A lone arginine sits within a run of acidic residues at one edge of the binding site on the target, a bacterial YbjN domain-containing protein. Beyond it lies a patch of aliphatic side chains, ringed by more carboxylates.

Target sequence: MQCLNKIFTHLEYLGYETHDYLALLREEIEAQAAELGEDVEIELLEDEGVAEEQEVYLAEQAEGTPSEIMILVFKKTQKIVFRVNMDRDKSPLDNERLFETFNLLNDSFRGAPKIFYDADREEIAIETVWFGDFYRQRLFLRFFNELQEFCEAALGKVFLTSEEDHQTQAERLERLLEIDYHPDEDDPEA

Starting minibinder, 65 residues: DEEEEEAAEEIKEMMREARREAKKIKDRRLRRRYYAEFVLKLLKVLKSLNPETREKVARLLFRFL

Computed backbone of the complex, before any changes:
């Protein structure tokens, strides 16, 4: 998809380093195969639909949320899935509370990013989707900010981060719920 | 069909175990080395599968990385 270069440039501006995940993994596989004196037919994985139907990239940053984003490109349907994986074992919630919290998060963000449990990977996942082979800086910035906000909310509600993080979230929520509504402030001409 | 379902389930178990071990590795570079070792072992299993099953396995691999 042609929009990928602009999207990756935007992510790099935000501090992420982007990598072709399959290229990195292939390089390591070839290095290990060389140490063993074996030839490997790694193209079996590439030729059988992976390289033609979907591509996998990683966007990583040293600090910040999210620290790692898996970027799944589906060329046939022109979709780019941004996926953040989180360890189920780091959440103290039992399954009943976990799924209730997922429903609340998904509802409060109107399902734009979504959170769910991936049983195959035994992980909690947050996903959102960019539709179409296009890029507009303002639209991508909004799209990414919503993903980031969702990830921050999930850290607080699902993983119950530090007490300072919990207090900060509680303070933010109180401000949102107890905000004095000032409609005239947002309309300087009124 | 039945053979494909059995192979897919066995591979899912292998991948699930690999992920559990990989979670113990904090360094992303060392974790990638571990995944590469796993993929080498998986490629040997893939040699015994038909092309359609190989494609399904390749797609499952991305779900577990």
């Amino acid at each position: 998809m042609q929009c990928l270069n602009k999207i990756f440039t935007h992510l790099e501006y935000l501090g992420y380093e982007t990598h072709d995940y399959l290229a990195l993994l292939r390089e390591e596989i070839e290095a290990q195969a060389a140490e063993l004196g074996e030839d490997v037919e790694i193209e079996l994985l590439e030729d059988e639909g992976v390289a033609e139907e979907q591509e996998v990239y990683l966007a990583e940053q040293a600090e910040g949320t999210p620290s790692e984003i898996m970027i799944l490109v589906f060329k046939k349907t022109q979709k780019i899935v941004f996926r953040v994986n989180m360890d189920r074992d780091k959440s103290p919630l039992d399954n009943e509370r976990l799924f209730e919290t997922f429903n609340l998060l998904n509802d409060s963000f109107r399902g734009a990013p979504k959170i769910f449990y991936d049983a195959d990977r035994e992980e909690i996942a947050i996903e959102t989707v960019w539709f179409g082979d296009f890029y507009r800086q303002r639209l991508f910035l909004r799209f990414f900010n919503e993903l980031q906000e969702f990830c921050e909310a999930a850290l607080g509600k699902v993983f119950l981060t530090s007490e300072e993080d919990h207090q900060t979230q509680a303070e933010r929520l109180e401000r949102l719920l107890e905000i004095d509504y000032h409609p005239d402030e947002d309309d300087p001409e009124a | 069909d039945e053979e494909e379902e059995e192979a897919a389930e066995e591979i899912k178990e292998m991948m699930r175990e690999a992920r559990r071990e990989a979670k113990k590795i904090k360094d992303r570079r060392l974790r990638r080395r571990y995944y590469a070792e796993f993929v080498l072992k998986l490629l040997k299993v893939l040699k015994s599968l038909n092309p359609e099953t190989r494609e399904k396995v390749a797609r499952l691999l991305f779900r577990f990385l």

The binder's first helix faces that arginine, target Arg121, while its second and third helices cover target Leu25, Ile29 and Leu45. All structures and outcomes here come from computation, not from an assay. Each variant is compared with its parent, the best design so far, and every change is in the binder.

## Variant 1

Arg33 to Asn replaces a partner of target Glu28; Leu40 to His, a side chain nestled against target Ile29, Ala33 and Val40; and Phe62 to Tyr, a ring on target Leu22. The interface is predicted to bind far worse. No reliable pose emerges, perhaps because polar groups now face a nonpolar surface.

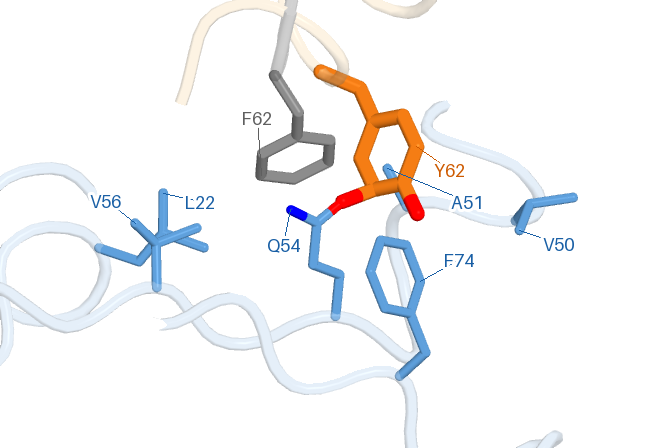
Phe62 to Tyr, old side chain gray and new orange, with target residues including Leu22, Val50 and Phe74 in blue. The close-ups each come from a single predicted structure, whose polar contacts are dashed; the description keeps to bonds found in a majority of the models.

## Variant 2

Leu40 to Trp enlarges the side chain on target Ile29 and Val40, while Pro51 to Glu and Glu55 to Tyr alter positions without lasting contacts. This variant is expected to fall behind the parent. Trp40 reaches target Leu36 and Glu38 but leaves Val40, and Tyr55 meets target Asp47 and Val50. Binder Ala36 loses target Ile29, so the bulky indole may displace the second helix.

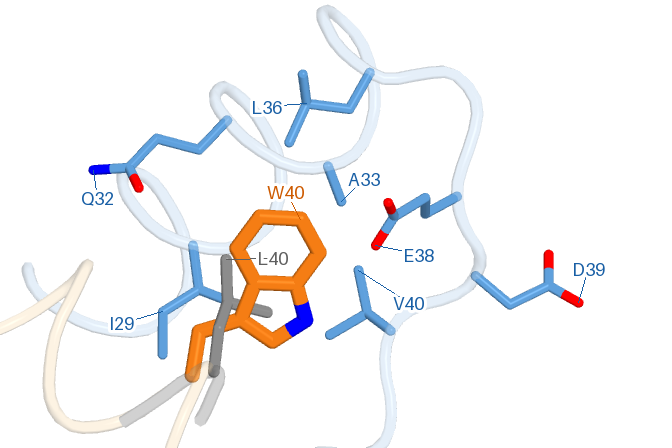
Leu40 to Trp, with target Ile29, Gln32, Leu36 and Val40.

## Variant 3

Ala8 to Gln lies outside the interface, Arg54 to Lys alters a residue grazing target Leu44, and Phe64 to Tyr modifies a ring on target Asp120. The variant is modelled to bind worse. Lys54 pairs with target Glu41 and Tyr64 hydrogen-bonds to Asp120, but binder Arg63 loses its salt bridge to that aspartate, possibly a poor exchange.

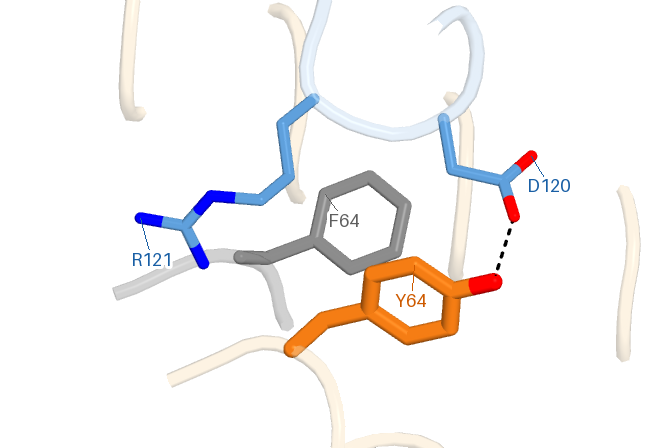
Phe64 to Tyr, with target Asp120 and Arg121.

## Variant 4

Arg19 to His removes a charge beside target Arg121 and Glu123. It comes with Arg54 to Gln, near target Leu44, and Leu65 to Tyr, on target Leu25. Against the parent, predicted binding is about equivalent. His19 hydrogen-bonds to Glu123 in place of a salt bridge, and Tyr65 adds target Tyr21. Gains and losses may cancel, and the parent stays.

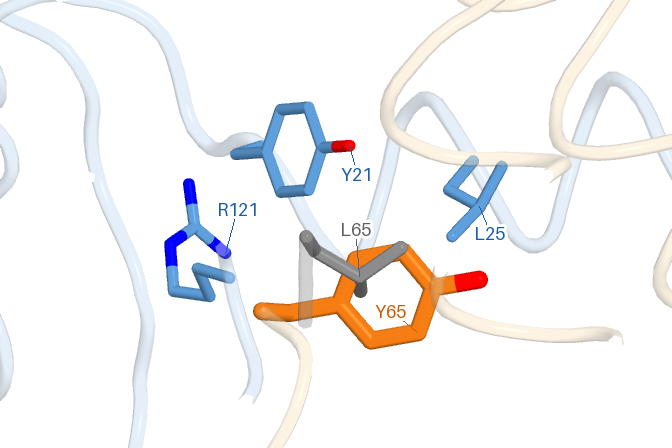
Leu65 to Tyr, with target Tyr21, Leu25 and Arg121.

## Variant 5

In the second helix, Arg28 to Met gives up salt bridges to target Glu60 and Glu68, and Glu37 to Arg reverses the charge of a residue whose backbone bonds to target Gln32. Computed binding is enhanced, and both changes are carried forward. Met28 lies against target His19, Leu58 and Glu60, while Arg37 rests on Gln32 and hydrogen-bonds to it. A cation plausibly suits this acidic target helix, though either change could be responsible.

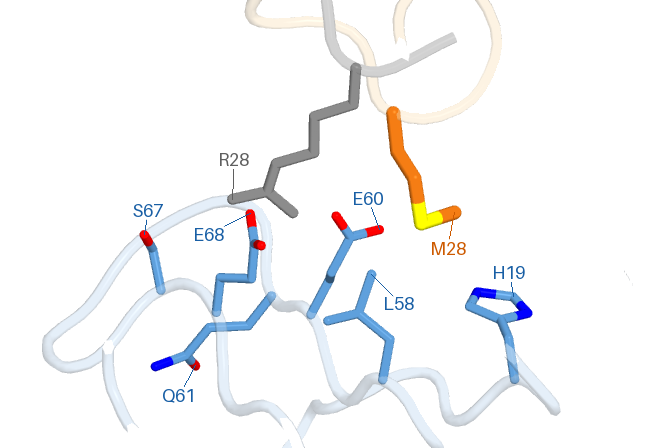
Arg28 to Met, with target His19, Leu58, Glu60 and Glu68.

## Variant 6

Tyr35 to Phe alters a ring brushing target Tyr21 and Leu25. Arg54 to Lys and Phe62 to Ile replace side chains on target Leu44 and on target Leu22 and Leu45, respectively. The interface is predicted to bind far worse. Lys54 gains target Glu41 and Ile62 gains target Val50, while binder Leu43 and Arg59 lose target Leu45 and Asp47. These mixed shifts do not readily explain so large a drop.

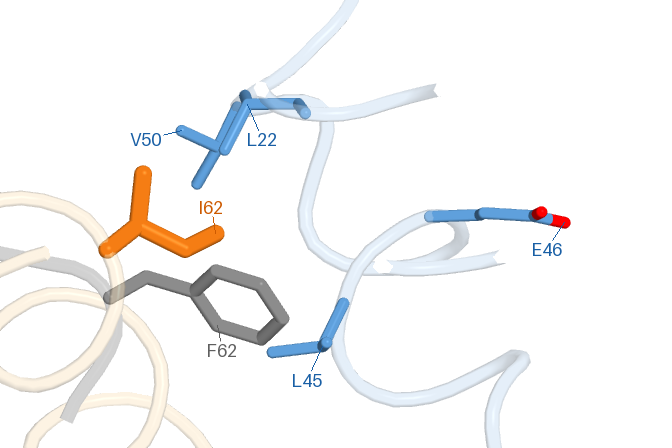
Phe62 to Ile, with target Leu22, Leu45 and Val50.

## Variant 7

Lys23 to Tyr and Lys44 to Ile remove salt bridges to target Glu123 and Glu38, respectively. The pair is expected to come out behind the parent. Tyr23 spreads over target Met86 and Asp87 and hydrogen-bonds to Glu123, while Ile44 merely touches Glu38. The added packing may not repay two lost charges on an acidic surface.

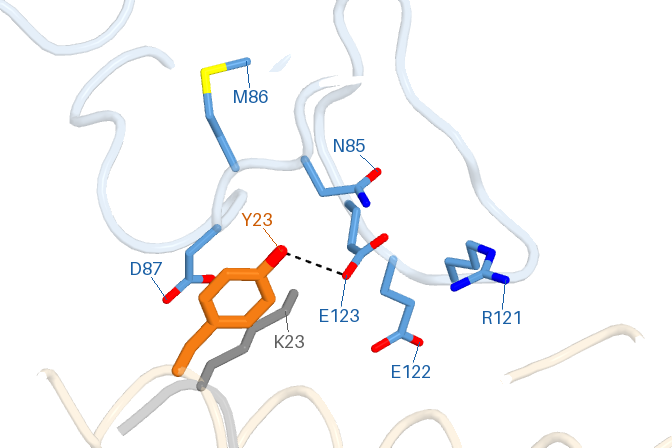
Lys23 to Tyr, with target Met86, Asp87 and Glu123.

## Variant 8

Arg33 to Tyr replaces a side chain lying along target Glu28 and Gln32. Tyr35 to Leu and Leu65 to Glu alter a faint and a firmer contact with target Leu25. The variant is modelled to bind far worse, with no dependable pose. One plausible cause is Glu65, which brings negative charge to a nonpolar spot on an acidic protein.

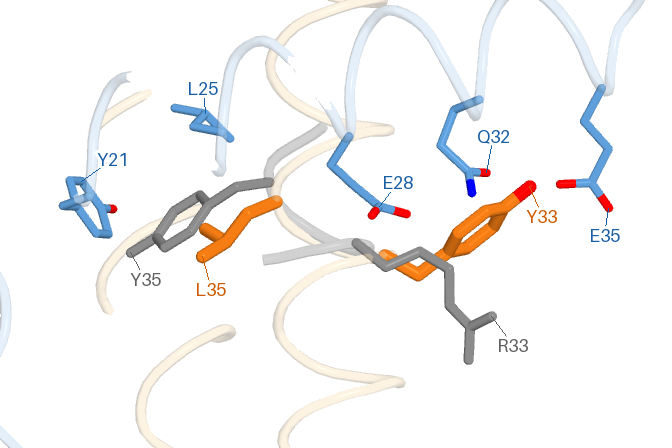
Arg33 to Tyr and Tyr35 to Leu, laid onto the parent's pose, with target Tyr21, Leu25, Glu28 and Gln32.

## Variant 9

Arg16 to Ile, Arg20 to Lys and Lys44 to Ile alter the salt-bridge partners of target Asp120, Glu122 and Glu38, in that order. Relative to the parent, predicted binding is roughly equivalent, and nothing is kept. Ile16 leans on target Arg121 and Glu122, Lys20 switches to target Asp89, and Ile44 stays against Glu38. New packing may offset the missing ion pairs.

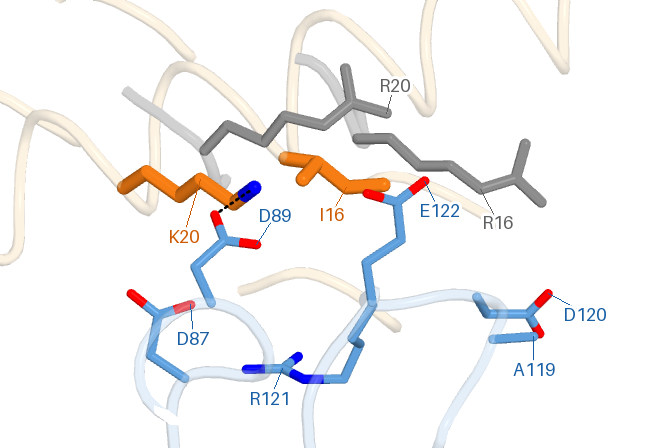
Arg16 to Ile and Arg20 to Lys, with target Asp89, Asp120, Arg121 and Glu122.

## Variant 10

Arg16 to Ile and Lys44 to Ile again remove bridges to target Asp120 and Glu38, now with binder Arg20 intact. Computed binding is essentially unaffected, and the parent stands. Both isoleucines sit as in variant 9, and the comparison suggests that lysine and arginine serve about equally at position 20.

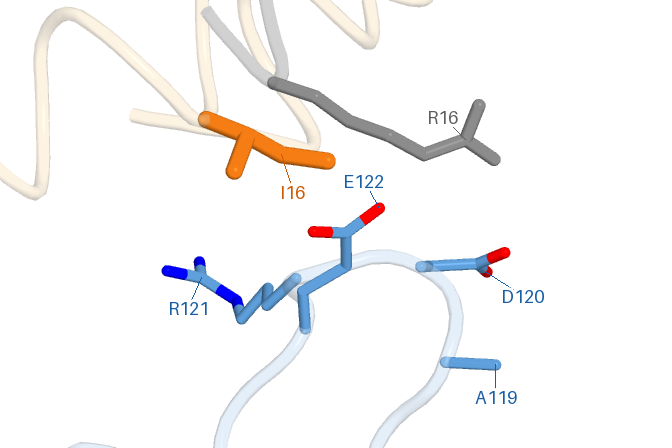
Arg16 to Ile, with target Asp120, Arg121 and Glu122.

## Variant 11

Arg20 to Lys and Lys23 to Arg exchange the cations facing target Glu122 and Glu123, and Val57 to Ala trims a residue with no stable target contact. The interface is predicted to bind worse. Lys20 keeps Glu122 and Arg23 bridges target Asp87 and Glu123, while binder Arg16 loses its bridge to target Asp120. The contacts offer no clear explanation.

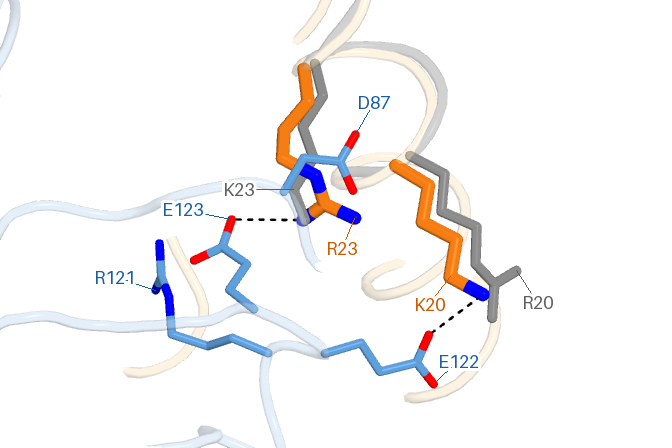
Lys23 to Arg and Arg20 to Lys, with target Asp87, Glu122 and Glu123.

## Variant 12

Lys23 to Tyr, at target Glu122 and Glu123, joins Arg54 to Lys, on target Leu44, and Phe62 to Ile, on target Leu22 and Leu45. The combination is expected to come out ahead, and it becomes the parent. Tyr23 covers target Met86, Asp87 and Glu123, and its backbone now bonds to target Lys90. Lys54 pairs with target Glu41, and Ile62 keeps Leu45. All three changes appear in earlier losing variants, so their value seems to depend on their companions.

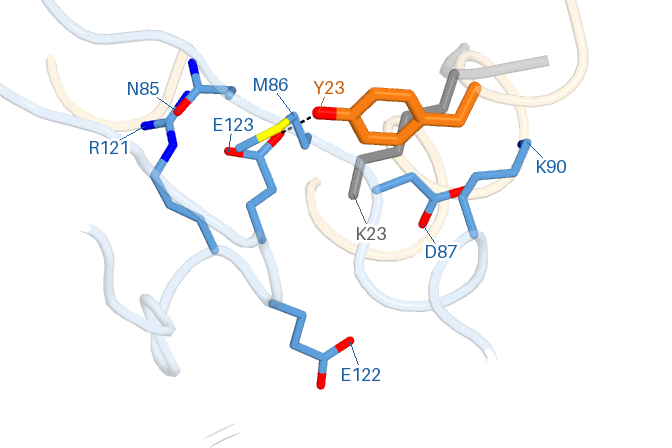
Lys23 to Tyr, with target Met86, Asp87, Lys90 and Glu123.

## Variant 13

Arg16 to Ile and Phe64 to Tyr alter contacts around target Asp120, and Leu65 to Ala shortens the side chain on target Leu25. The variant is modelled to bind far worse. Ile16 meets target Arg121 and Glu122, and Tyr64 hydrogen-bonds to Asp120. Ala65 loses Leu25 and a backbone bond to Arg121, and binder Tyr35 also leaves Leu25. Uncovering that leucine is a likely cost, though Tyr64 may contribute.

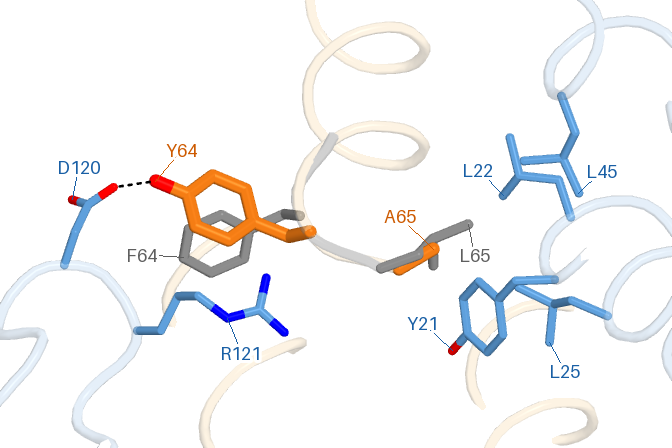
Leu65 to Ala and Phe64 to Tyr, with target Tyr21, Leu25, Asp120 and Arg121.

## Variant 14

Tyr35 to Phe takes the hydroxyl from a ring on target Leu25, and Pro51 to Gln alters a position with no regular partner. Beside the parent, predicted binding is about equivalent, and neither change is kept. Phe35 still touches Leu25 and Gln51 remains free, so the hydroxyl appears dispensable in this parent.

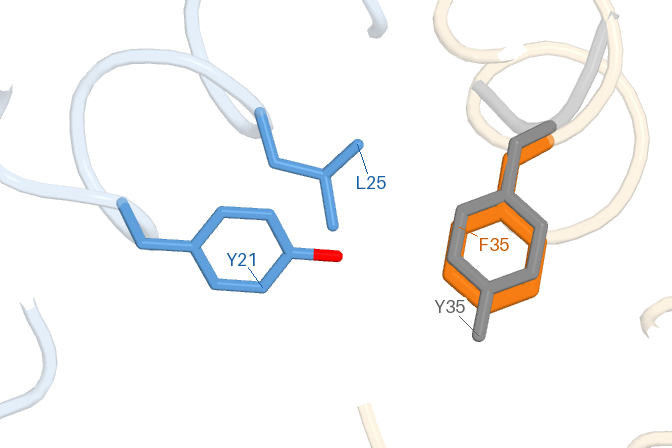
Tyr35 to Phe, with target Tyr21 and Leu25.

## Variant 15

Val57 to Ala, off the contact surface, accompanies Phe64 to Leu, which replaces the ring on target Asp120 and Arg121. Computed binding is enhanced, and both changes are kept. Leu64 retains only the backbone hydrogen bond to Arg121, and Ala57 gains no partner. A smaller side chain may fit this polar loop more easily, but the contacts do not establish a cause.

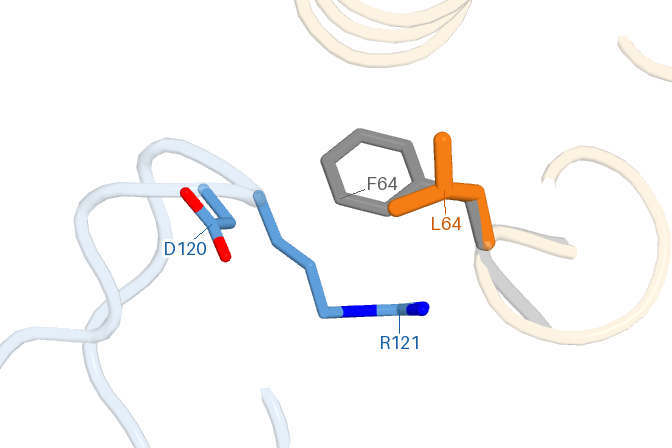
Phe64 to Leu, with target Asp120 and Arg121.

## What the predictions favor

Variant 15 is the best design, predicted to bind far better than the start. Its new residues are Tyr23, Met28, Arg37, Lys54, Ala57, Ile62 and Leu64.

Final sequence: DEEEEEAAEEIKEMMREARREAYKIKDMRLRRRYYARFVLKLLKVLKSLNPETKEKAARLLIRLL

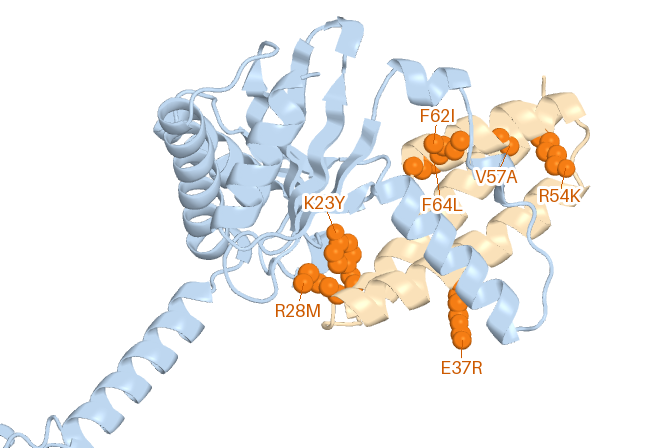
The final complex, target pale blue and binder pale orange, with side chains that differ from the start as orange spheres.

The predictions favor a largely aliphatic center. Binder Ala36, Val39 and Leu40 cover target Ile29; binder Leu43, Leu61 and Ile62 cover target Leu45; and binder Leu65 and an aromatic ring at 35 cover target Leu25.

Around this center they favor cations, with binder Arg20, Arg37, Lys54 and Arg59 meeting target Glu122, Glu35, Glu41 and Asp47, respectively. Yet not every carboxylate needs a salt bridge. Tyrosine at binder position 23, methionine at 28 and leucine at 64 each belong to a favored combination, although none is tested alone, and isoleucines at 16 and 44 are tolerated together.

On the same grouped evidence, the binder should avoid histidine or tryptophan at 40, loss of arginine at 33, tyrosine at 64, and a small or acidic side chain at 65.